Researcher: The target is a helix-turn-helix transcriptional regulator from Alphaproteobacteria.

Target sequence: MAAYKYVGCGLDNVIIKGVAFVVDDHGKKVVQIPNINGLHRAIASSILNRKSGMKGQELRFLRTEMGMTQAEMATLVHRTPLAISRWERGEQPIAGNAEALIRLHAAEQLGIRIEASVQELSAACVPSANKVEIEIDGSNPRNYRPLAMAA

Starting minibinder sequence: MSEEELEEIIREMARAFRRAGRLKELRPYSDEPIGYPVPIPSDEYDRKLDEIDKHMSELLASPELSPEEKRELRRRYISYARQYGGINPSRFFD

A model of the two together, with the target as the first chain:
Amino acid sequence: MAAYKYVGCGLDNVIIKGVAFVVDDHGKKVVQIPNINGLHRAIASSILNRKSGMKGQELRFLRTEMGMTQAEMATLVHRTPLAISRWERGEQPIAGNAEALIRLHAAEQLGIRIEASVQELSAACVPSANKVEIEIDGSNPRNYRPLAMAA
Amino acid sequence: MSEEELEEIIREMARAFRRAGRLKELRPYSDEPIGYPVPIPSDEYDRKLDEIDKHMSELLASPELSPEEKRELRRRYISYARQYGGINPSRFFD
Repeated sequence: MAAYKYVGCGLDNVIIKGVAFVVDDHGKKVVQIPNINGLHRAIASSILNRKSGMKGQELRFLRTEMGMTQAEMATLVHRTPLAISRWERGEQPIAGNAEALIRLHAAEQLGIRIEASVQELSAACVPSANKVEIEIDGSNPRNYRPLAMAA
Repeated sequence: MSEEELEEIIREMARAFRRAGRLKELRPYSDEPIGYPVPIPSDEYDRKLDEIDKHMSELLASPELSPEEKRELRRRYISYARQYGGINPSRFFD
């Protein structure tokens, strides 16, 4: 199963497995990723359902998927736009209560189901130094899905 | 602004992105996604993107759109830009 590191979303931790290739007019293989908005939805779902805290780059990803400015997000979580900016740049860890609210808001705005109970969500929103890979099943581009919440 | 007026603005934006994207179809060759091709410099393509971004700036500065309408416009912009022109979000989100 072919694996492809997808960097076009601004994240450095996204791997798509099972991608298709096509041969172009010049005879070269090109990775084909149709339905790229469905892919971004699957990436968002992986972040929103992860059992550890999100990174600043992932916060920026979710905010832009929702069409929100930093000031609008600051209003949502009762912080300043500077605080959002510092979180997104990784200069400070994201406050756990703010992260929980952001996940719930993003789930609502993007139409994504959060499977965790409130208690589980609260426990997940803890800063972690570990970088967690986001793995996406790319074998069916009409239905991109996060791989393996099994581990 | 009415929902019909906003939807027409969005359809015009989508058409503009689609026209620009035809200039970049079937680009050679990296492991980059076809859905947003590796850029090859082109004055015409750059001009079309600049026109879209100029219109976007004008719309976001307009008092005729509510904050919620501007938020929807940003969501639609990034959705189309990703499909046809690239993905690095514009400063419209900062």

Every structure and binding outcome discussed here is a computational prediction, not a measurement.

The first mutant changes the binder with Tyr29Asp and Ser79Asp. How does it fare?

Modeller: It is a far poorer predicted binder, so the starting design stays. Binder Tyr29, on the first strand, originally rests against target Val30, while binder Ser79, on the third helix, hydrogen-bonds to target Asn37. The mutant cannot be placed reliably on the target. Aspartate is a poor partner for a nonpolar valine, but either mutation could be responsible.

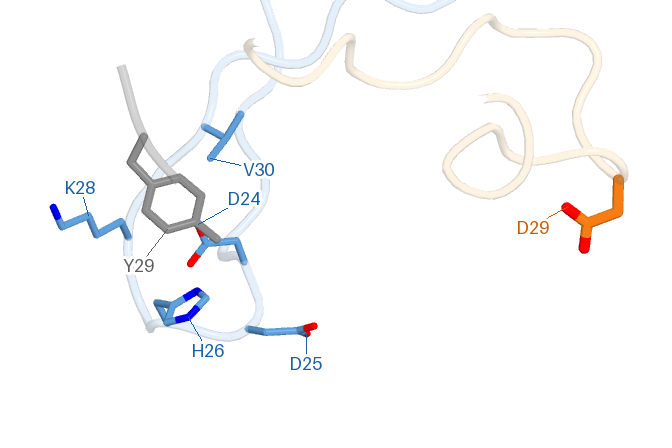
Tyr29Asp, overlaid on the earlier pose near target Asp24, Lys28 and Val30, with the old side chain gray, the new one orange and target residues blue. The close-ups each come from a single predicted structure, whose polar contacts are dashed; the text counts only contacts that most of the models share.

Researcher: What about Arg71Ile with Gly86Ala?

Modeller: The modelled interface improves, making this the best design so far. On the binder's third helix, Arg71 lies against target Gly67, Met68 and Glu72 and forms a salt bridge with that glutamate. Isoleucine gives up the bridge but keeps those neighbours, so a compact nonpolar side chain may suit the patch better. Binder loop position 86 makes no lasting contact before or after, though an indirect contribution is possible. The binder also shifts, taking its Tyr29 off target Val30 and its Tyr36 off target Gly8.

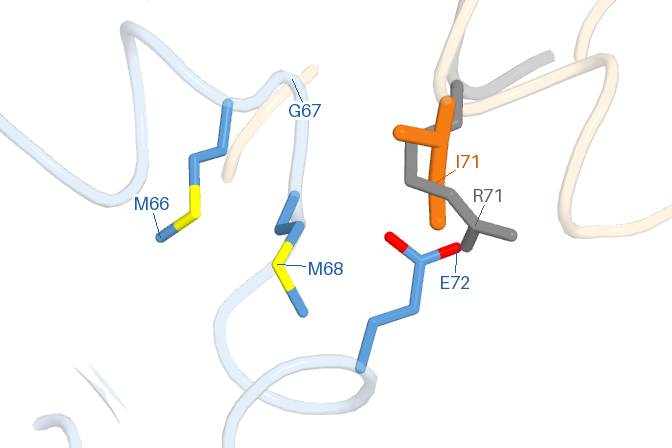
Arg71Ile beside target Met66, Gly67, Met68 and Glu72.

Researcher: On that background, what do Ile40Glu and Asp94Arg do?

Modeller: Predicted binding is about the same, and neither is kept. Binder position 40 sits in a loop and engages the target in neither form. Asp94, the binder's last residue, forms salt bridges with target Arg60 and Arg63 but also lies near the like-charged target Glu88. In the shifted pose, arginine only grazes target Thr69 and Gln70. Relief from repulsion may offset the lost attraction.

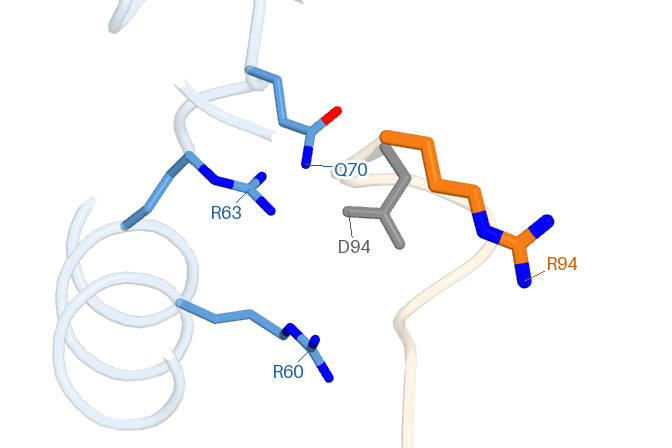
Asp94Arg with target Arg60, Arg63 and Gln70.

Researcher: And Ile71Tyr together with Ile78Thr?

Modeller: The modelled interface deteriorates sharply, and both isoleucines stay. Binder Ile71 covers target Gly67, Met68 and Glu72, and Ile78, two turns along the same binder helix, meets target Thr64. No dependable arrangement emerges for the mutant. Tyrosine may be too bulky, or the smaller, more polar threonine may weaken the packing.

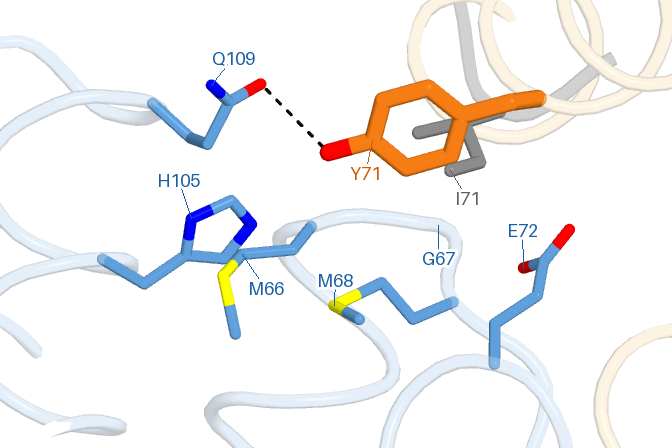
Ile71Tyr among target Gly67, Met68, Glu72, His105 and Gln109.

Researcher: How does Pro67Val with Ser79Gln compare?

Modeller: This is a better predicted binder and becomes the best design so far. Both mutations lie on the third helix, and the pose adjusts. Binder Pro67 hardly reaches target Glu72, whereas valine packs against it. At binder position 79, glutamine keeps the backbone hydrogen bond to target Asn37 and trades serine's additional hydrogen bond for packing on that residue. A closer fit at either site could explain the gain.

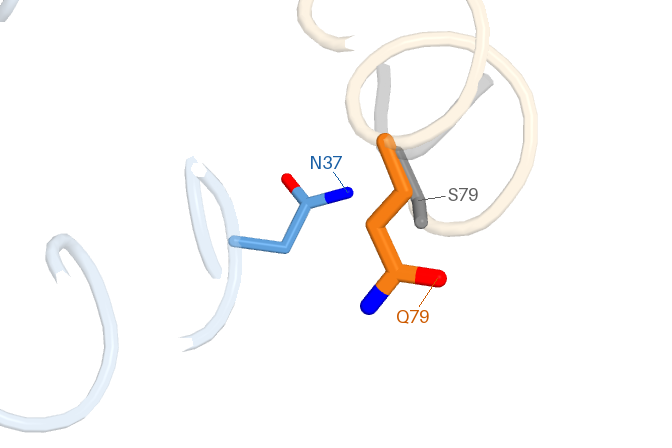
Ser79Gln next to target Asn37.

Researcher: What happens with Arg11Glu, Pro37Leu and Ile71Arg?

Modeller: They give a much poorer predicted binder and are dropped. Binder position 11, on the first helix, has no stable contact either way. Leu37, on the binder's second strand, gains packing on target Val30 and Gln32 and a backbone hydrogen bond with target Val31. The shifted binder also brings its Pro28 onto target Val30 and its Ile34 onto target Tyr4 and Phe21, while its Arg71 regains the salt bridge to target Glu72. These gains don't explain the loss, though arginine's return is a suspect, since its removal accompanied an improvement.

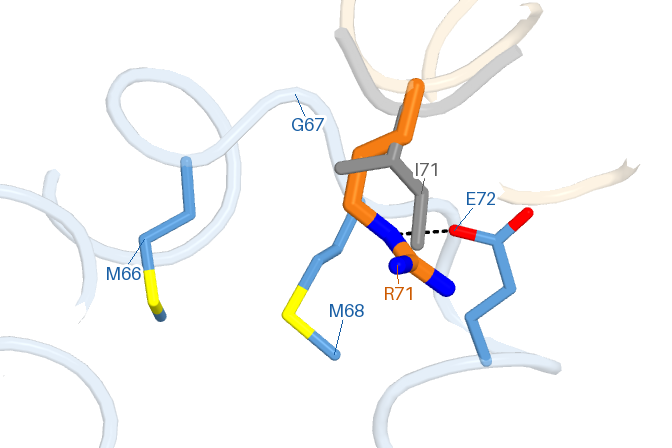
Ile71Arg beside target Met66, Gly67, Met68 and Glu72.

Researcher: What comes of Asp31Glu and Glu32Ala?

Modeller: The modelled interface is about as good as before, so the best design so far stands. In this binder loop, Asp31 sits near the similarly charged target Asp24. After the mutations the pose moves, and neither position holds a contact with the target. Removing that apparent repulsion brings no evident benefit in this pairing.

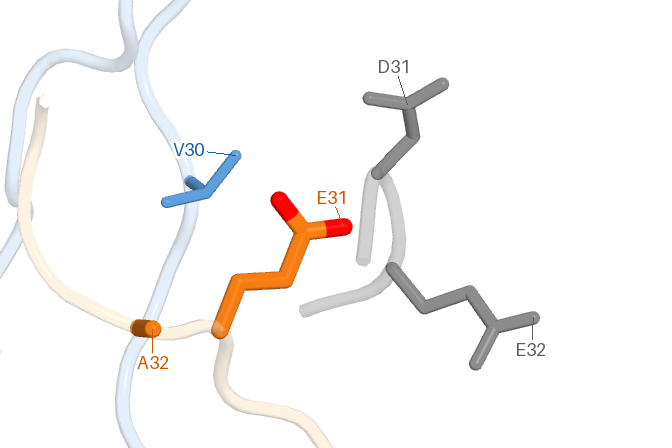
Asp31Glu and Glu32Ala near target Val30, with the old binder superimposed on the new pose.

Researcher: Suppose the mutations are Arg82Glu and Phe93Tyr.

Modeller: The result is a far poorer predicted binder, and it is set aside. Binder Arg82, on the third helix, packs against target Ile36 and His40, hydrogen-bonds to target Asn37 and His40, and pairs with target Glu65. Glutamate would turn that last attraction into repulsion. Binder Phe93, in the tail, lies on target Thr64 and Gly67 and makes a backbone hydrogen bond to target Arg63; an added hydroxyl may fit badly there. The mutant has no trustworthy placement, and the two effects can't be separated.

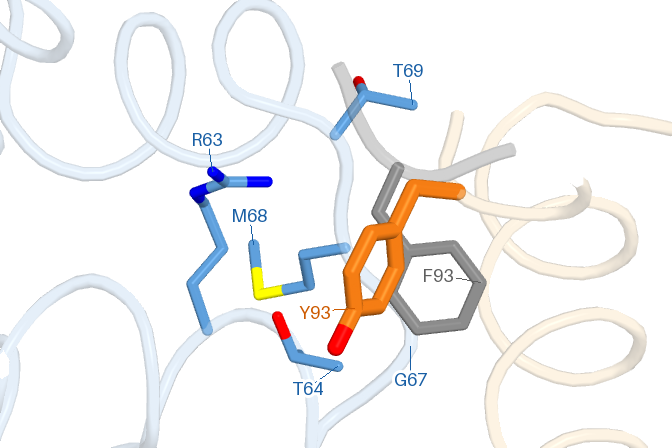
Phe93Tyr, overlaid on the earlier pose near target Arg63, Thr64 and Gly67.

Researcher: What about Ile71Arg paired with Gln79Ser?

Modeller: The modelled interface deteriorates greatly, so binder Ile71 and Gln79 remain. Arginine restores the salt bridge to target Glu72 but packs only on target Gly67, losing target Met68. Serine swaps packing for its former hydrogen bond to target Asn37, and the shift brings binder Tyr29 against target Tyr4. Both mutants that restore Arg71 fare badly, which suggests that nonpolar packing is worth more there than a charge pair.

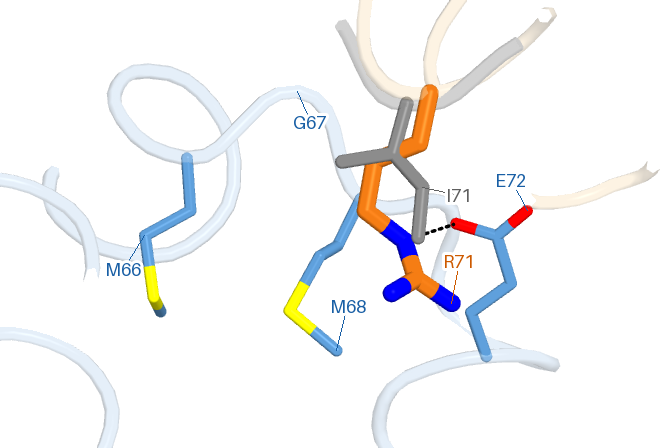
Ile71Arg with target Met66, Gly67, Met68 and Glu72.

Researcher: How do Arg11Glu and Val67Pro turn out?

Modeller: Predicted binding holds roughly level, and neither is adopted. Binder position 11 still has no lasting contact, and proline at binder position 67 again only brushes target Glu72 as the pose moves. Valine's packing therefore looks dispensable, hinting that Ser79Gln mattered more in their joint gain. Arg11Glu also looks an unlikely cause of the earlier triple mutant's decline.

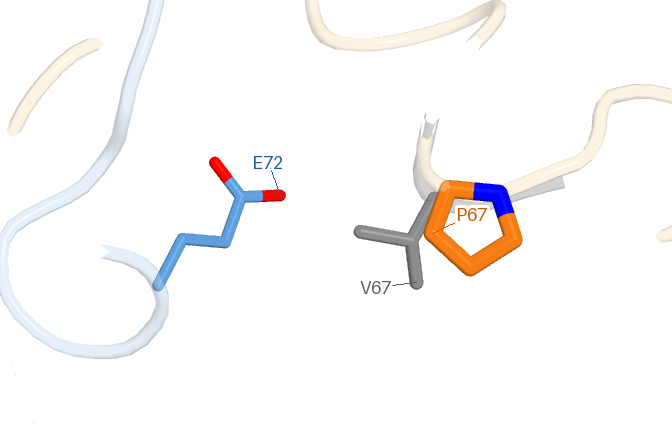
Val67Pro beside target Glu72.

Researcher: And Arg74Val with Phe93Met?

Modeller: That mutant is a much poorer predicted binder and is discarded. From the third helix, binder Arg74 rests on target Gly67 and Thr69 and forms a salt bridge with target Glu72. Valine has neither the reach nor the charge for this. Methionine replaces the flat ring lying on target Thr64 and Gly67 with a flexible chain. Either loss might explain why the mutant finds no convincing position.

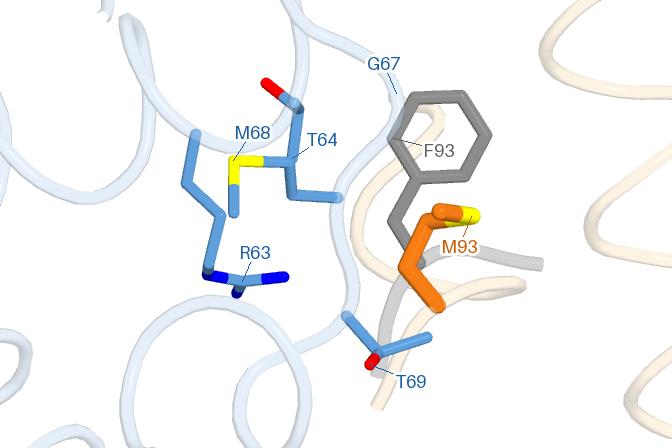
Phe93Met near target Arg63, Thr64, Gly67, Met68 and Thr69.

Researcher: What is the effect of Arg75Glu and Asp94Gln?

Modeller: The modelled interface deteriorates severely, and neither is carried forward. Binder Arg75, on the third helix, leans on target Met66, and binder Asp94 pairs with target Arg60 and Arg63. The mutant's placement is too uncertain to give new contacts. Because an earlier mutant tolerated losing Asp94, the charge reversal at position 75 is the likelier cause, although the background differs.

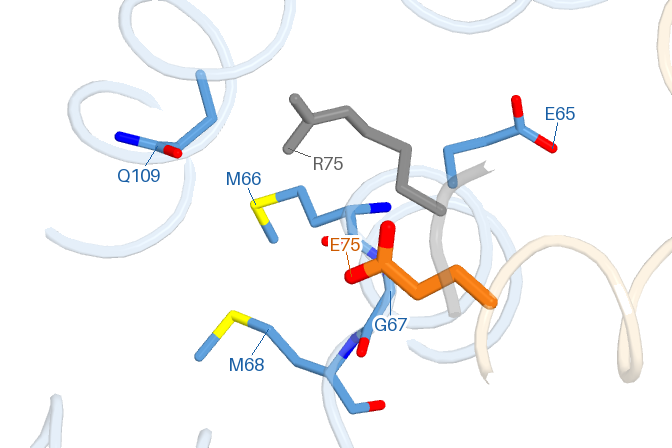
Arg75Glu, overlaid on the earlier pose near target Glu65, Met66 and Gln109.

Researcher: Where do Glu32Arg, Ile34Tyr and Gln79Phe lead?

Modeller: To a comparable predicted binder, which doesn't replace the best design so far. Binder loop positions 32 and 34 make no persistent contact before or after. Phenylalanine at binder position 79 keeps glutamine's packing and backbone hydrogen bond with target Asn37, suggesting that the side-chain amide is not essential.

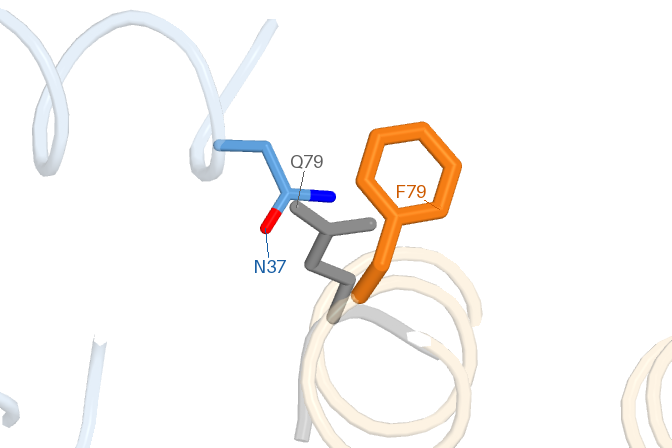
Gln79Phe next to target Asn37.

Researcher: What about Tyr36Thr, Ile71Leu and Ile78Val?

Modeller: Together they make a far poorer predicted binder, and none is kept. Binder Tyr36, on the second strand, has no firm target contact at this stage, while the isoleucines cover target Thr64, Gly67, Met68 and Glu72. Leucine moves a branch point and valine removes a carbon, and the mutant has no well-defined pose. Exact shape may matter as well as hydrophobicity, though losing the tyrosine could also disturb the binder's own fold.

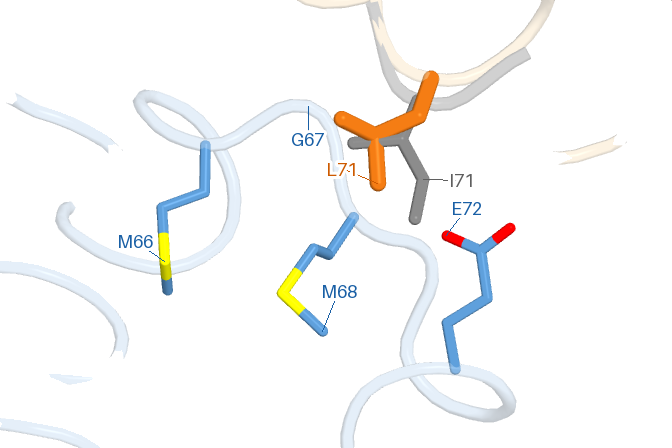
Ile71Leu beside target Met66, Gly67, Met68 and Glu72.

Researcher: How does a mutant with Arg74Lys, Phe93Tyr and Asp94Pro do?

Modeller: Its modelled interface deteriorates drastically, so the best design so far is unchanged. Lysine keeps the positive charge but may not reproduce arginine's fit against target Gly67, Thr69 and Glu72. Tyrosine adds a hydroxyl to the ring on target Thr64 and Gly67, and proline removes the acidic side chain facing target Arg60 and Arg63. No reliable pose shows which matters. Every mutant altering binder Phe93 fares badly, but each also changes an interface arginine.

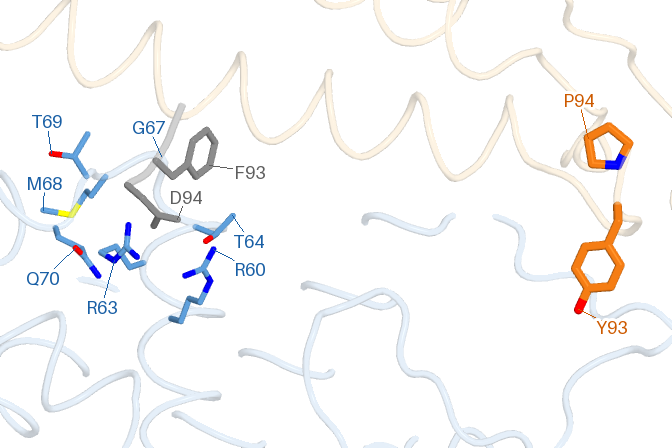
Phe93Tyr and Asp94Pro, overlaid on the earlier pose near target Arg60, Arg63, Thr64 and Gly67.

Researcher: What do Glu32Gly, Gly35Ala and Ser57Ala give?

Modeller: A better predicted binder, and all three are carried forward. None of these positions previously holds a target contact. In the shifted pose, binder Gly32 makes a backbone hydrogen bond to target Lys28. Binder Ala35, on the second strand, packs against target Lys28 and Val30 and pairs its backbone with those of target Lys29 and Val31. Binder Tyr36 gains target Tyr6, Val31 and Ile33, while position 57, on the binder's second helix, remains unengaged. Alanine may steady the strand while glycine lets the loop bend, but no mutant separates their contributions.

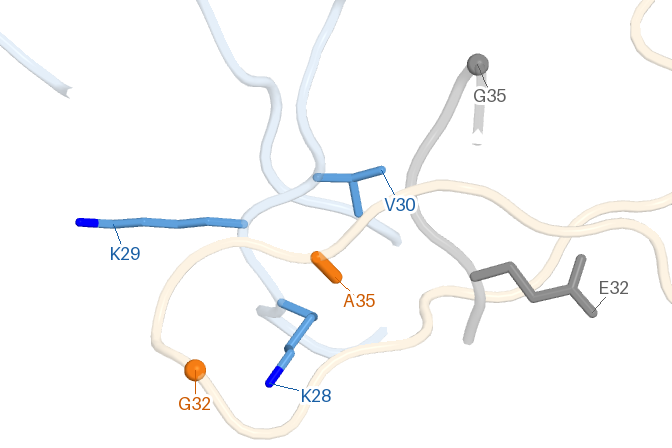
Gly35Ala and Glu32Gly near target Lys28, Lys29 and Val30, with the old binder superimposed on the new pose.

Researcher: And Pro33Asn with Asp94Arg?

Modeller: The modelled interface deteriorates, and both are dropped. In the binder's loop, Pro33 lightly touches target Lys29, whereas asparagine holds no contact. Arginine at the tail again forfeits the salt bridges to target Arg60 and Arg63 and merely skims target Thr69 and Gln70. As the pose moves, binder Ala35 loses its packing on target Lys28 and its backbone bond with target Lys29, and binder Tyr36 leaves target Tyr4. Since Asp94Arg was tolerated earlier, proline may be bracing the nearby strand, though the salt bridges could also matter more in this pose.

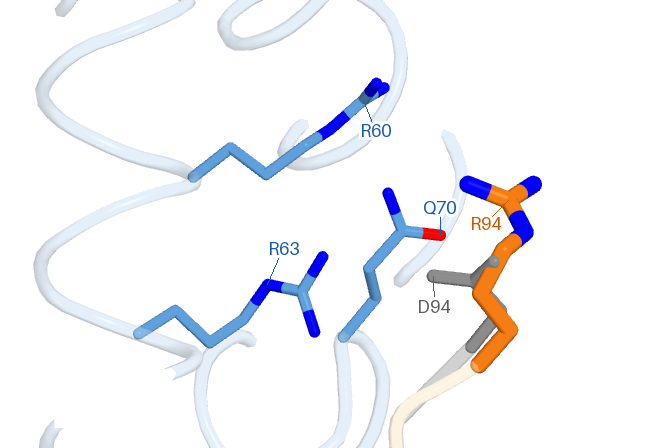
Asp94Arg near target Arg60, Arg63 and Gln70.

Researcher: Which design is best overall?

Modeller: The one carrying Glu32Gly, Gly35Ala, Ser57Ala, Pro67Val, Arg71Ile, Ser79Gln and Gly86Ala. It is a far better predicted binder than the start, and its interface is modelled with confidence.

Final sequence: MSEEELEEIIREMARAFRRAGRLKELRPYSDGPIAYPVPIPSDEYDRKLDEIDKHMAELLASPELSVEEKIELRRRYIQYARQYGAINPSRFFD

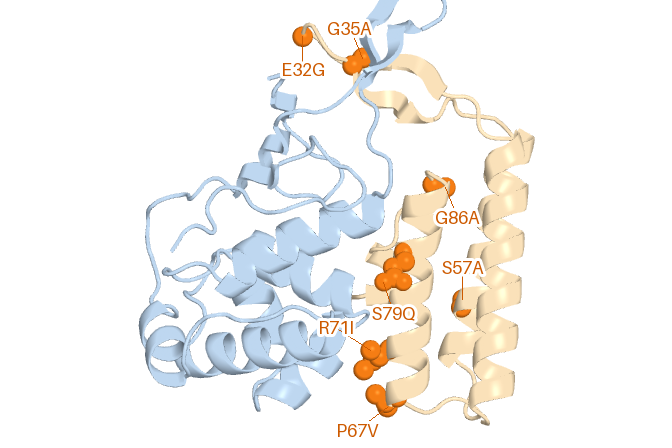
The whole final complex, with the target pale blue, the binder pale orange and side chains that differ from the start as orange spheres.

Researcher: What does this target want from a binder?

Modeller: The predictions favor an interface shared by a helix, a strand and the tail, though the mutations come in groups and individual preferences are inferred.

On the binder's third helix, they favor isoleucine at 71 against target Gly67, Met68 and Glu72, and at 78 against target Thr64. Arginines at 74 and 82 pair with target Glu72 and Glu65, and another at 75 lies on target Met66. Binder position 79 suits a side chain that can pack on target Asn37, such as glutamine or phenylalanine.

On the binder's second strand, they favor a small alanine at 35 pairing with the backbone of target Lys29 and Val31, with Gly32 and Pro33 in the preceding binder loop and an aromatic Tyr36 following. In the tail, they favor phenylalanine at 93 on target Thr64 and Gly67 and, less firmly, aspartate at 94 facing target Arg60 and Arg63.

They weigh against arginine at binder position 71, acidic residues at 29, 75, 79 and 82, and even conservative replacements at 71, 74, 78 and 93, where side-chain shape appears to matter alongside charge and polarity.